# Changes to a nanobody directed at ribosomal protein bS6

The target was small ribosomal subunit protein bS6 from Desulfobulbaceae.

Target sequence: MRNYESVIIVRPSAGSEAELTGVIDKYSGVITAHEGEIGGVDRWGLKKLAYPISKETQGVYLLFRYTTSPDGIKELERLLRIDDRILKFLTVKLTGEEAPFTPSEDEGGNGDEEAAGDEAEGNDNNEDNGEDNA

Starting nanobody, numbered sequentially along the chain: QVQLQESGGGLVQPGGSLRLSCAASGSTENIYRTGWYRQAPGKQREQVATIYIFDPTLYADSVKGRFTISRDNAKNTVYLQMNSLKPEDTAVYYCNARTYDDDRTAYNSWGQGTQVTVSS

Backbone model:
Amino acid sequence: MRNYESVIIVRPSAGSEAELTGVIDKYSGVITAHEGEIGGVDRWGLKKLAYPISKETQGVYLLFRYTTSPDGIKELERLLRIDDRILKFLTVKLTGEEAPFTPSEDEGGNGDEEAAGDEAEGNDNNEDNGEDNA
Amino acid sequence: QVQLQESGGGLVQPGGSLRLSCAASGSTENIYRTGWYRQAPGKQREQVATIYIFDPTLYADSVKGRFTISRDNAKNTVYLQMNSLKPEDTAVYYCNARTYDDDRTAYNSWGQGTQVTVSS
């Protein structure tokens, strides 16, 4: 079991509260089905993208913090790749302890006071174009 | 390897403003998170503000509405604009960057810190 973070960007058309809860439940279920545990899911809300992704200029951000097996990661990313609601995602393996303050708590991010930036890097898997078919 | 250099700290009166800078050098292309942390004497280091890849931002409740994190990609620099400063904001402020390698393994890099003192 290893600690992971996933930044997941959801298409705005799938960004309603009910649809986001569905996204969160689906992927939390994948994680727990592979002996994983959810440490927290932060909802960061609708944000302007640094550049368009699949014709979208905005996206709804989620941060998952969790543990799972290697098989759990494989299945999670396979499903994210084919999910039309998902514009982009990045999963990283955490190598140990964070800084002295660990953000293991669910922070419930609700701020939209972001500055635009240009550091959007996805995974290196072939991604669905994220057309609106969710 | 990413190296971080903080600057912009100093002594300021309550209600004043400072802007901190965190300049990144080295292998900066895989930074997915940059944040500001602070440590007051006798306290543990705490998260202040964070900016992630694709630009969402997070703030500690104690600084929301007063502090703003931003990024200048052309300069590989992240800023913390601190307004309405209070004596409770007195601390050493540290920049942290998380990078990932080709195996998607995350690594942390830390600056050496910059002192912010808000005199009452």
């Amino acid at each position: 079991m290893r600690n992971y973070e996933s930044v997941i960007i959801v298409r705005p058309s799938a960004g309603s509260e009910a649809e986001l809860t569905g996204v969160i439940d689906k992927y939390s279920g994948v994680i727990t089905a592979h002996e994983g545990e959810i440490g927290g899911v932060d909802r960061w809300g609708l944000k302007k993208l640094a550049y368009p992704i699949s014709k979208e200029t905005q996206g709804v951000y989620l941060l998952f913090r969790y543990t799972t097996s290697p098989d759990g990661i494989k299945e999670l990313e396979r499903l994210l790749r084919i999910d039309d609601r998902i514009l982009k995602f990045l999963t990283v393996k955490l190598t140990g302890e964070e800084a002295p303050f660990t953000p293991s708590e669910d922070e419930g991010g609700n701020g939209d006071e972001e500055a635009a930036g240009d550091e959007a890097e996805g995974n290196d898997n072939n991604e669905d174009n994220g057309e609106d078919n969710a | 390897q990413v190296q971080l250099q903080e600057s912009g700290g100093g002594l300021v009166q309550p209600g004043g403003s400072l802007r901190l800078s965190c300049a990144a050098s080295g292998s900066t292309e895989n930074i997915y998170r940059t944040g500001w942390y602070r440590q007051a004497p006798g306290k543990q280091r705490e998260q202040v503000a964070t900016i992630y890849i694709f630009d969402p931002t997070l703030y500690a409740d104690s600084v929301k509405g007063r502090f703003t994190i931003s990024r200048d990609n052309a300069k590989n620099t992240v800023y913390l604009q601190m307004n309405s400063l209070k004596p409770e904001d007195t601390a050493v402020y540290y920049c942290n960057a998380r990078t990932y390698d080709d195996d998607r393994t995350a690594y942390n890099s830390w600056g050496q810190g910059t002192q912010v003192t808000v005199s009452s």

All structures and binding outcomes here came from computation, not experiment.

## Phe54Trp

Binder Phe54, in CDR2, rested against target Ile9, Tyr61 and Lys88, with a backbone hydrogen bond to Tyr61. Under Phe54Trp, predicted binding was better, and this candidate became the incumbent, the best design so far.

Tryptophan kept the bond and traded Tyr61 packing for target Val7 and Phe89. In this background, its larger ring probably covered the hydrophobic patch more fully.

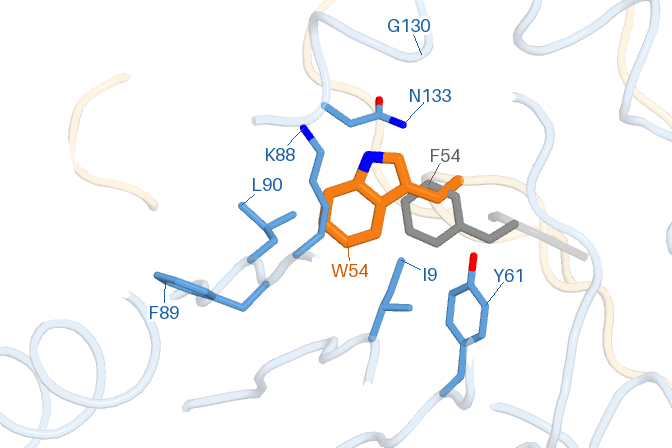
Phe54Trp, with the old side chain gray, the new one orange, and target residues including Ile9, Tyr61, Lys88 and Phe89 blue. These views use one predicted model apiece and draw its polar contacts as dashes; the text follows the consensus of the predictions, so the two can differ.

## Asp55Ala and Tyr100Trp

Binder Asp55 (CDR2) touched target Ala50, while Tyr100 (CDR3) lay on target Leu90 and Val92. The Asp55Ala/Tyr100Trp candidate's computed binding was weaker than that of the incumbent, which stayed.

Both replacements kept those partners, but binder Ile53 left target Leu90 and binder Trp54 left target Phe89. The shifted pose may have loosened CDR2 packing.

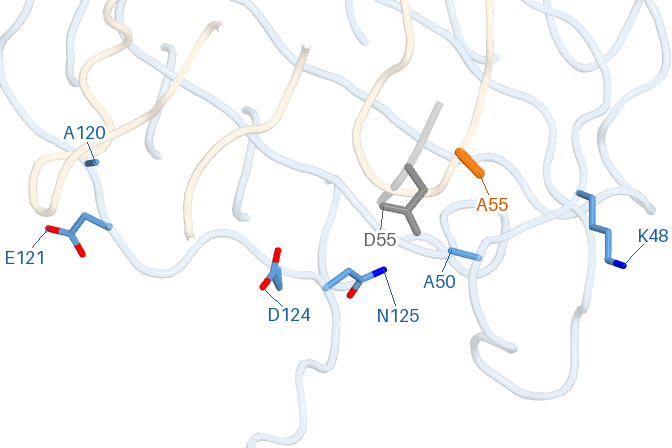
Asp55Ala with target Lys48 and Ala50.

## Tyr52Leu and Asp55Gly

In CDR2, Tyr52 contacted target Val7 and Trp44, and Asp55 met target Ala50. With Tyr52Leu and Asp55Gly, the modelled grip tightened, and both changes were carried forward.

Leucine added target Tyr61, while glycine made only glancing contact. Binder Arg33 gained a salt bridge to target Glu5, and binder Ile53 and Trp54 gained backbone hydrogen bonds to target Tyr61 and Ala50, respectively. Together, the smaller residues may have let the loop settle closer.

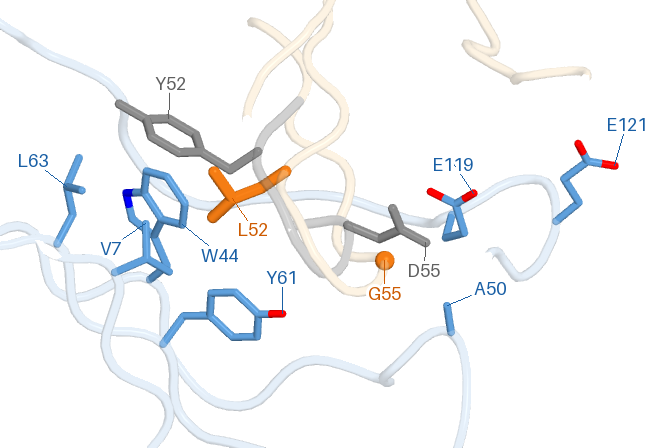
Tyr52Leu and Asp55Gly with target Val7, Trp44, Ala50 and Tyr61.

## Arg33Lys and Leu52Glu

Binder Arg33 (CDR1) paired with target Glu5, and binder Leu52 touched target Val7, Trp44 and Tyr61. Per the model, binding after Arg33Lys and Leu52Glu moved neither up nor down appreciably. Neither was kept.

Lysine had no stable partner, glutamate retained only Trp44, and binder Asp103 lost its salt bridge to target Lys93. New packing of binder Ile53 against target Val7 and Leu90 may have compensated.

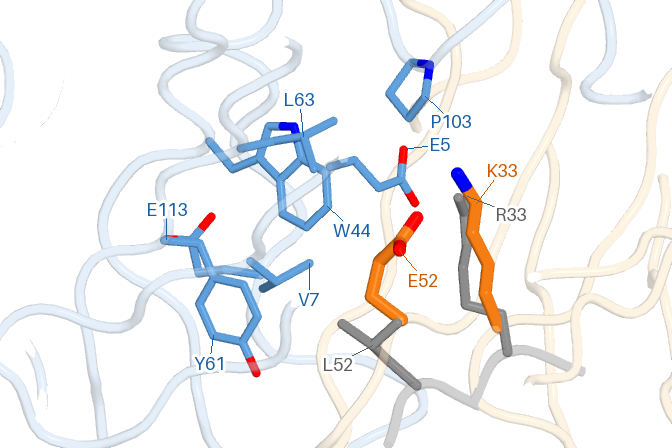
Leu52Glu and Arg33Lys with target Glu5, Val7, Trp44 and Tyr61.

## Pro56Gly, Asp103Glu and Arg104His

Binder Pro56 (CDR2) leaned on target Lys47 and Tyr61. In CDR3, Asp103 and Arg104 both made backbone hydrogen bonds to target Lys93; the aspartate also paired with its charge, while the arginine paired with target Glu77 and touched Leu90. The model said Pro56Gly, Asp103Glu and Arg104His strengthened the interface, giving a new incumbent.

Both salt bridges disappeared, but the backbone bonds survived. Histidine hydrogen-bonded to the backbone of target Thr91, and glycine's backbone to target Tyr61. Backbone fit may have outweighed charge pairing, though no single change could be credited.

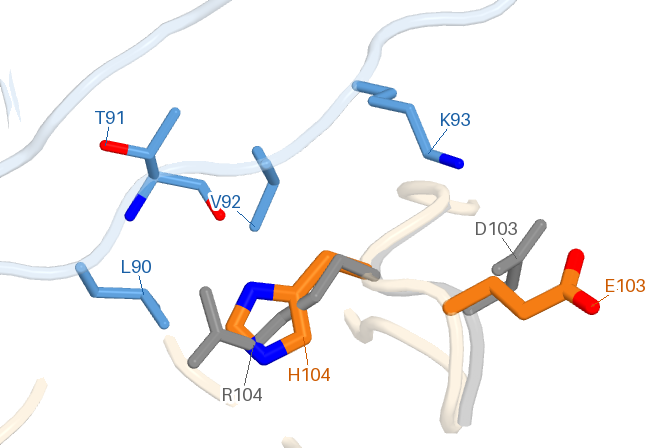
Arg104His and Asp103Glu with target Thr91 and Lys93, the old binder overlaid on the new pose.

## Leu58Ile and Tyr100Asn

Binder Leu58 (CDR2) sat against target Trp44, and binder Tyr100 covered target Leu90 and Val92. Under Leu58Ile and Tyr100Asn, predicted binding was far worse, and the pair was dropped.

Isoleucine kept Trp44, but asparagine reached only Val92, and binder His104 lost its bond to target Thr91. A short polar side chain probably covered this hydrophobic surface poorly.

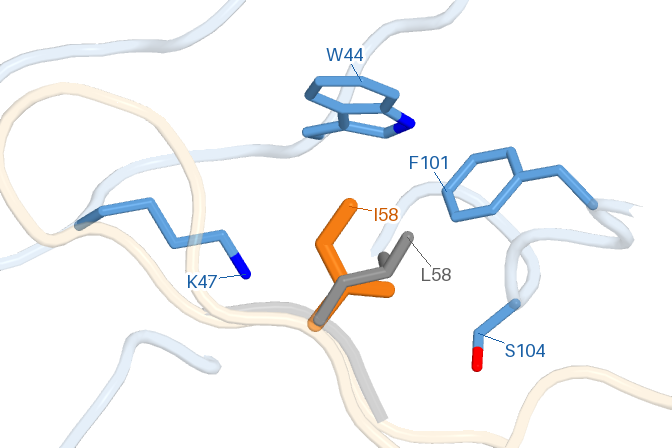
Leu58Ile with target Trp44, Lys47 and Phe101, the old binder overlaid on the new pose.

## Leu58Ile

Binder Leu58, which touched target Trp44, was next changed alone. The Leu58Ile candidate's computed binding was on par with that of the incumbent, which remained.

Isoleucine preserved the contact, as might be expected of a similar aliphatic residue. This pointed to Tyr100Asn as the main cause of the preceding loss.

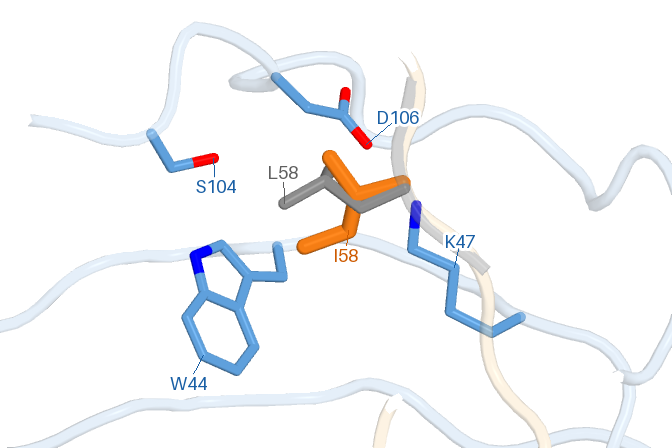
Leu58Ile with target Trp44 and Lys47, the old binder overlaid on the new pose.

## Tyr32Ile, Gly55Lys and Tyr59Leu

Binder Tyr32 (CDR1) hydrogen-bonded to target Glu5 and lay over Leu90 and Val92. In CDR2, Gly55 grazed target Lys48, Ala50 and Tyr61, and Tyr59 touched target Asn126. With Tyr32Ile, Gly55Lys and Tyr59Leu, the modelled grip loosened, so the incumbent stood.

Isoleucine kept the packing without the bond, lysine met Ala50, and leucine had no lasting contact. Binder Trp54 also lost target Ile53, suggesting that replacing the neighbouring glycine disturbed the loop.

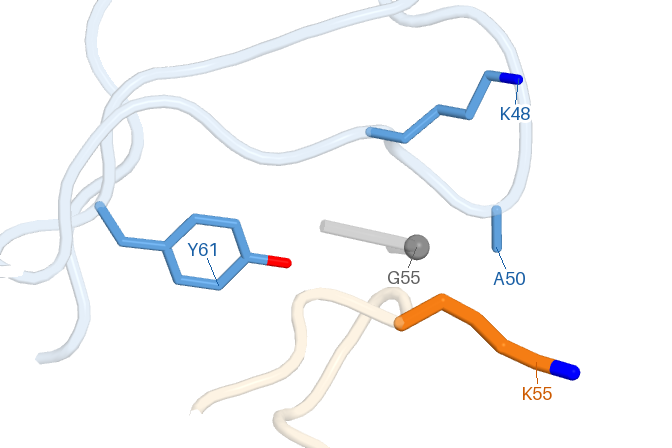
Gly55Lys with target Lys48, Ala50 and Tyr61.

## Tyr32Gln and Asn108Tyr

Binder Tyr32 engaged target Glu5, Leu90 and Val92, while Asn108 (CDR3) touched target Glu98. Per the model, binding after Tyr32Gln and Asn108Tyr stayed about level, and neither was adopted.

Glutamine lost the Glu5 bond but kept the packing, and the new tyrosine only brushed target Glu97 and Ala99. Binder Leu52 and Leu58 both gained target Lys47, possibly offsetting the loss.

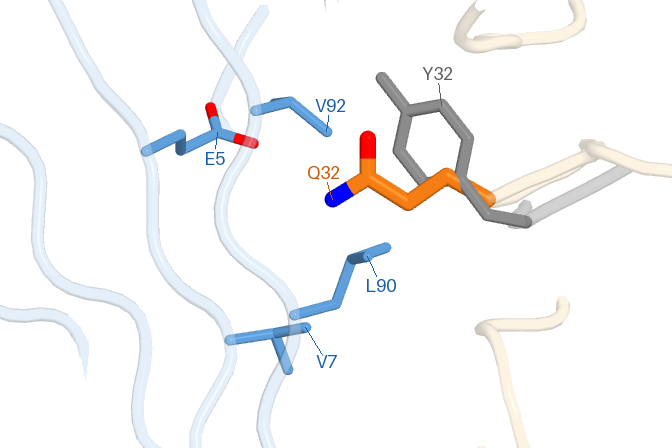
Tyr32Gln with target Glu5, Leu90 and Val92.

## Trp54Phe, Thr57Ala and Leu58Glu

Binder Trp54 nestled among target Ile9, Tyr51, Ile53, Lys88 and Phe89, bonding backbone to backbone with Ala50. Further along CDR2, Thr57's backbone bonded to target Lys47, and Leu58 touched target Trp44. The model said Trp54Phe, Thr57Ala and Leu58Glu weakened the interface, and they were discarded.

Phenylalanine gained target Leu90 but lost Tyr51, Ile53 and Phe89. Alanine kept the backbone bond, and glutamate added a salt bridge to target Lys47. That bridge may not have repaid the reduced packing and rearranged bonds around target Tyr61.

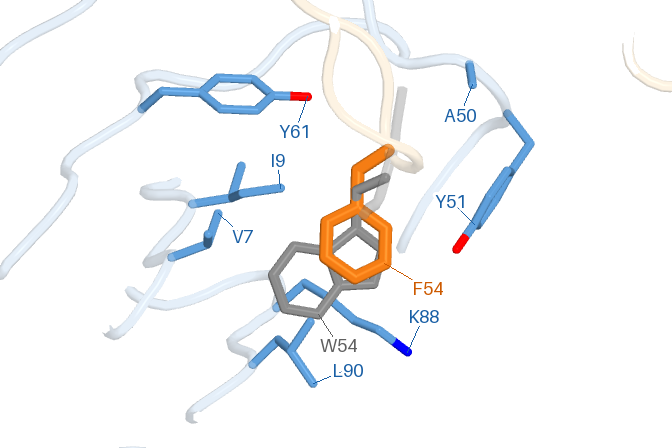
Trp54Phe with target Ile9, Ala50, Tyr51, Lys88 and Leu90.

## Gly55Thr and Thr105Ala

Binder Gly55 skimmed target Lys48, Ala50 and Tyr61, and Thr105 (CDR3) scarcely reached target Lys93 and Thr95. Under Gly55Thr and Thr105Ala, predicted binding was much worse, leaving the incumbent in place.

Alanine stayed peripheral. The new threonine touched Ala50 and hydrogen-bonded to Lys48 and Tyr61, but binder Trp54 lost its bond to target Ala50 and its contact with target Ile53. A branched residue may have distorted a turn suited to glycine.

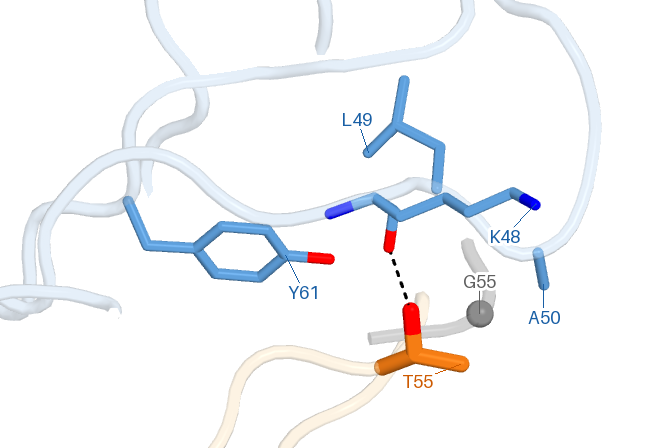
Gly55Thr with target Lys48, Ala50 and Tyr61.

## Ile53Tyr, His104Arg and Thr105Ser

Binder Ile53 made a backbone bond to target Tyr61. In CDR3, His104 bonded to the backbone of target Thr91 and Lys93, and Thr105 grazed target Lys93 and Thr95. The Ile53Tyr/His104Arg/Thr105Ser candidate's computed binding was far weaker than the incumbent's, and it was set aside.

Those contacts all persisted, and arginine added target Leu90, although binder Trp54 lost target Phe89. The contacts did not explain so large a drop.

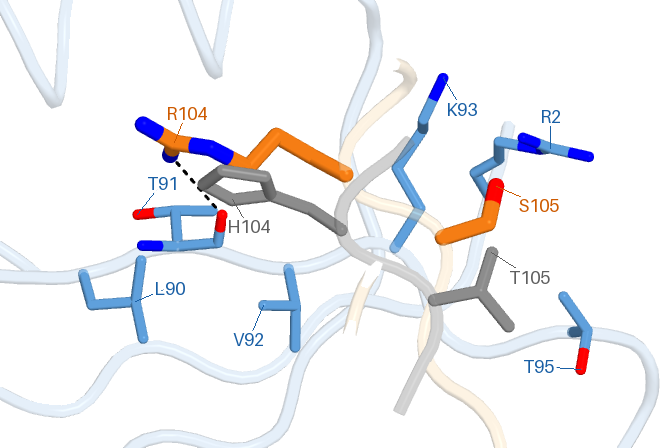
His104Arg and Thr105Ser with target Leu90, Thr91, Lys93 and Thr95.

## Trp54Phe and Tyr100Leu

Binder Trp54 contacted target Ile9, Ala50, Tyr51, Ile53, Lys88 and Phe89, and binder Tyr100 covered target Leu90 and Val92. With Trp54Phe and Tyr100Leu, the modelled grip neither tightened nor loosened appreciably, and the incumbent held.

Phenylalanine lost Tyr51 and Phe89, and binder Tyr32 lost its bond to target Glu5. Leucine kept both partners, suggesting that an aliphatic side chain could serve there. New contacts from binder Leu52 and Ile53 to target Lys47 and Leu90, respectively, may have balanced the losses.

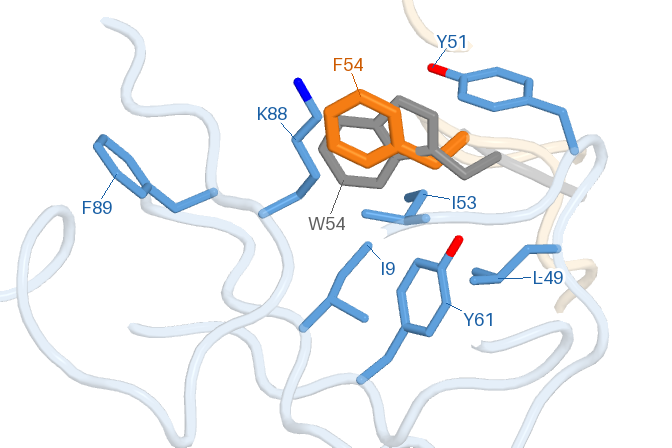
Trp54Phe with target Ile9, Tyr51, Ile53, Lys88 and Phe89.

## Tyr32Phe and Leu58Phe

Binder Tyr32 bonded to target Glu5 and touched Leu90 and Val92, while binder Leu58 met target Trp44. Per the model, binding after Tyr32Phe and Leu58Phe moved downward, and neither was retained.

Lacking a hydroxyl, binder Phe32 kept only the packing. Binder Phe58 left Trp44 and merely brushed target Phe101. Since other candidates had tolerated losing the Glu5 bond, the departure from Trp44 seemed the likelier cause.

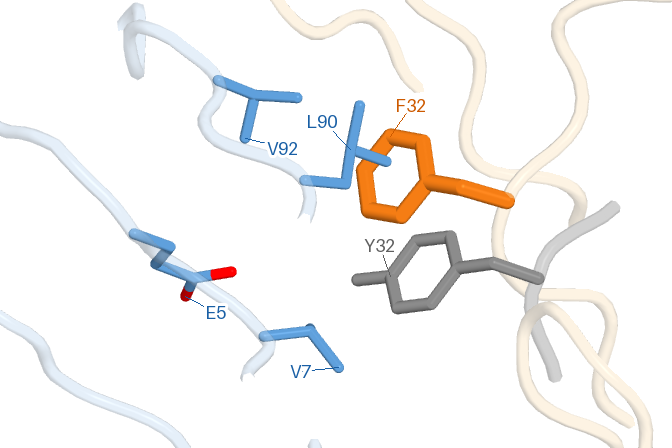
Tyr32Phe with target Glu5, Leu90 and Val92.

## Arg33Lys

Binder Arg33, salt-bridged to target Glu5, was changed on its own. The model said Arg33Lys left the interface about as strong as before, so arginine stayed.

Lysine found no consistent partner, while binder Thr50 gained target Trp44 and binder Trp54 gained target Leu90. The bridge apparently contributed little, or this packing replaced it.

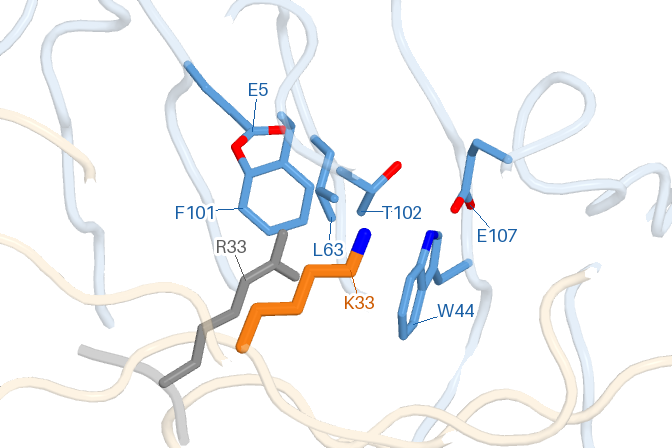
Arg33Lys with target Glu5, Trp44 and Leu63.

## Gly56Phe, Leu58Trp and Tyr59Asn

In CDR2, Gly56's backbone bonded to target Tyr61, Leu58 touched target Trp44, and Tyr59 touched target Asn126. Under Gly56Phe, Leu58Trp and Tyr59Asn, predicted binding was far worse, and the candidate was dropped.

Phenylalanine kept the bond and pressed against target Trp44, Lys47 and Tyr61, tryptophan moved to target Pro103, and asparagine had no stable contact. Binder Leu52 and Ile53 lost target Tyr61, and binder Arg33 lost its salt bridge. The added rings probably crowded CDR2 out of position.

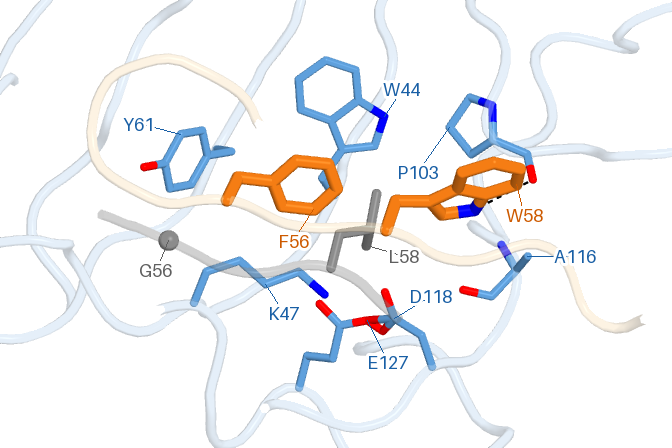
Leu58Trp and Gly56Phe with target Trp44, Lys47, Tyr61 and Pro103.

## Leu58Lys and Asn108Ser

Binder Leu58 lay against target Trp44, and binder Asn108 against target Glu98. The Leu58Lys/Asn108Ser candidate's computed binding was stronger than that of the incumbent, which it replaced.

Lysine kept Trp44, while serine had no regular partner. Binder Thr50, Leu52 and Trp54 gained target Trp44, Leu63 and Leu90, respectively. Lysine's flexible, positively charged side chain may have suited the aromatic ring, but neither change was tested alone.

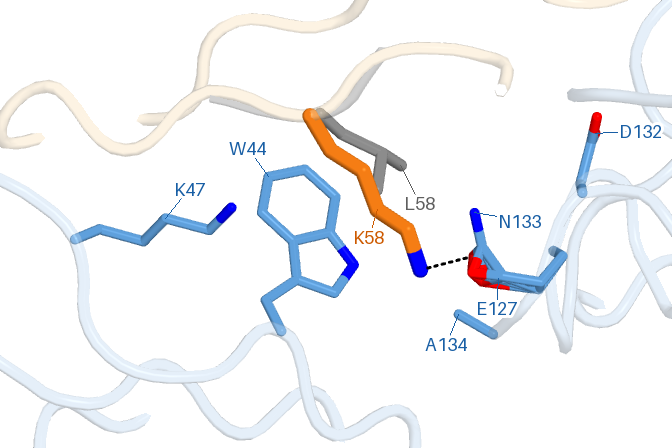
Leu58Lys with target Trp44 and Lys47, the old binder overlaid on the new pose.

## Tyr32Trp and Ile53Met

Binder Tyr32 touched target Glu5, Leu90 and Val92, hydrogen-bonding to the first, and binder Ile53's backbone bonded to target Tyr61. With Tyr32Trp and Ile53Met, the modelled grip loosened sharply, and both were rejected.

Tryptophan exchanged Glu5 for target Val7, and methionine only grazed target Leu90. Binder positions 53 and 55 both lost their backbone bonds to Tyr61, suggesting that the new side chains unseated CDR2.

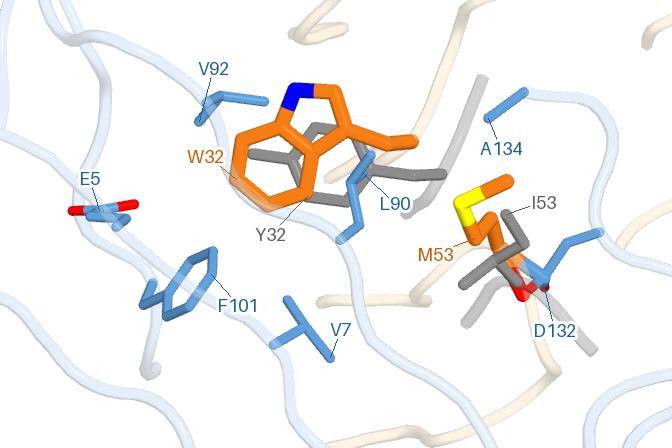
Tyr32Trp and Ile53Met with target Glu5, Val7, Leu90 and Val92.

## The final design and what the predictions favored

The best design carried Tyr52Leu, Phe54Trp, Asp55Gly, Pro56Gly, Leu58Lys, Asp103Glu, Arg104His and Asn108Ser. Its predicted binding was far better than the starting nanobody's, and its interface was modelled with confidence.

Final sequence: QVQLQESGGGLVQPGGSLRLSCAASGSTENIYRTGWYRQAPGKQREQVATILIWGGTKYADSVKGRFTISRDNAKNTVYLQMNSLKPEDTAVYYCNARTYDDEHTAYSSWGQGTQVTVSS

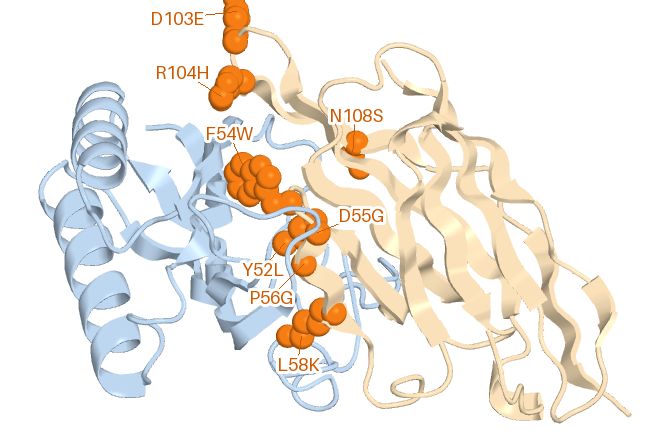
The final complex, with the target pale blue, the binder pale orange and side chains that differ from the start as orange spheres.

The predictions favored a compact CDR2 with one large anchor. Tryptophan at binder position 54 spanned the hydrophobic patch around target Ile9, although phenylalanine was tolerated alongside Tyr100Leu. Glycines at binder positions 55 and 56 offered backbone bonds to target Tyr61, while binder Leu52 and Lys58 placed nonaromatic chains against target Trp44.

Over target Leu90 and Val92, the predictions favored tyrosine at binder positions 32 and 100, with glutamine and leucine, respectively, tolerated in combinations. CDR3 His104 and Ala106 paired backbone to backbone with target Lys93. Binder Arg33 and Arg98 formed salt bridges to target Glu5, though the Arg33 bridge appeared dispensable.

The predictions disfavored a short polar residue at binder position 100. Candidates also fared worse when they replaced binder Gly55 or Ile53, put aromatic rings at 56 or 58, or put tryptophan at 32 or 100. Those changes all came in combinations and with shifts in pose, so their individual costs remained uncertain.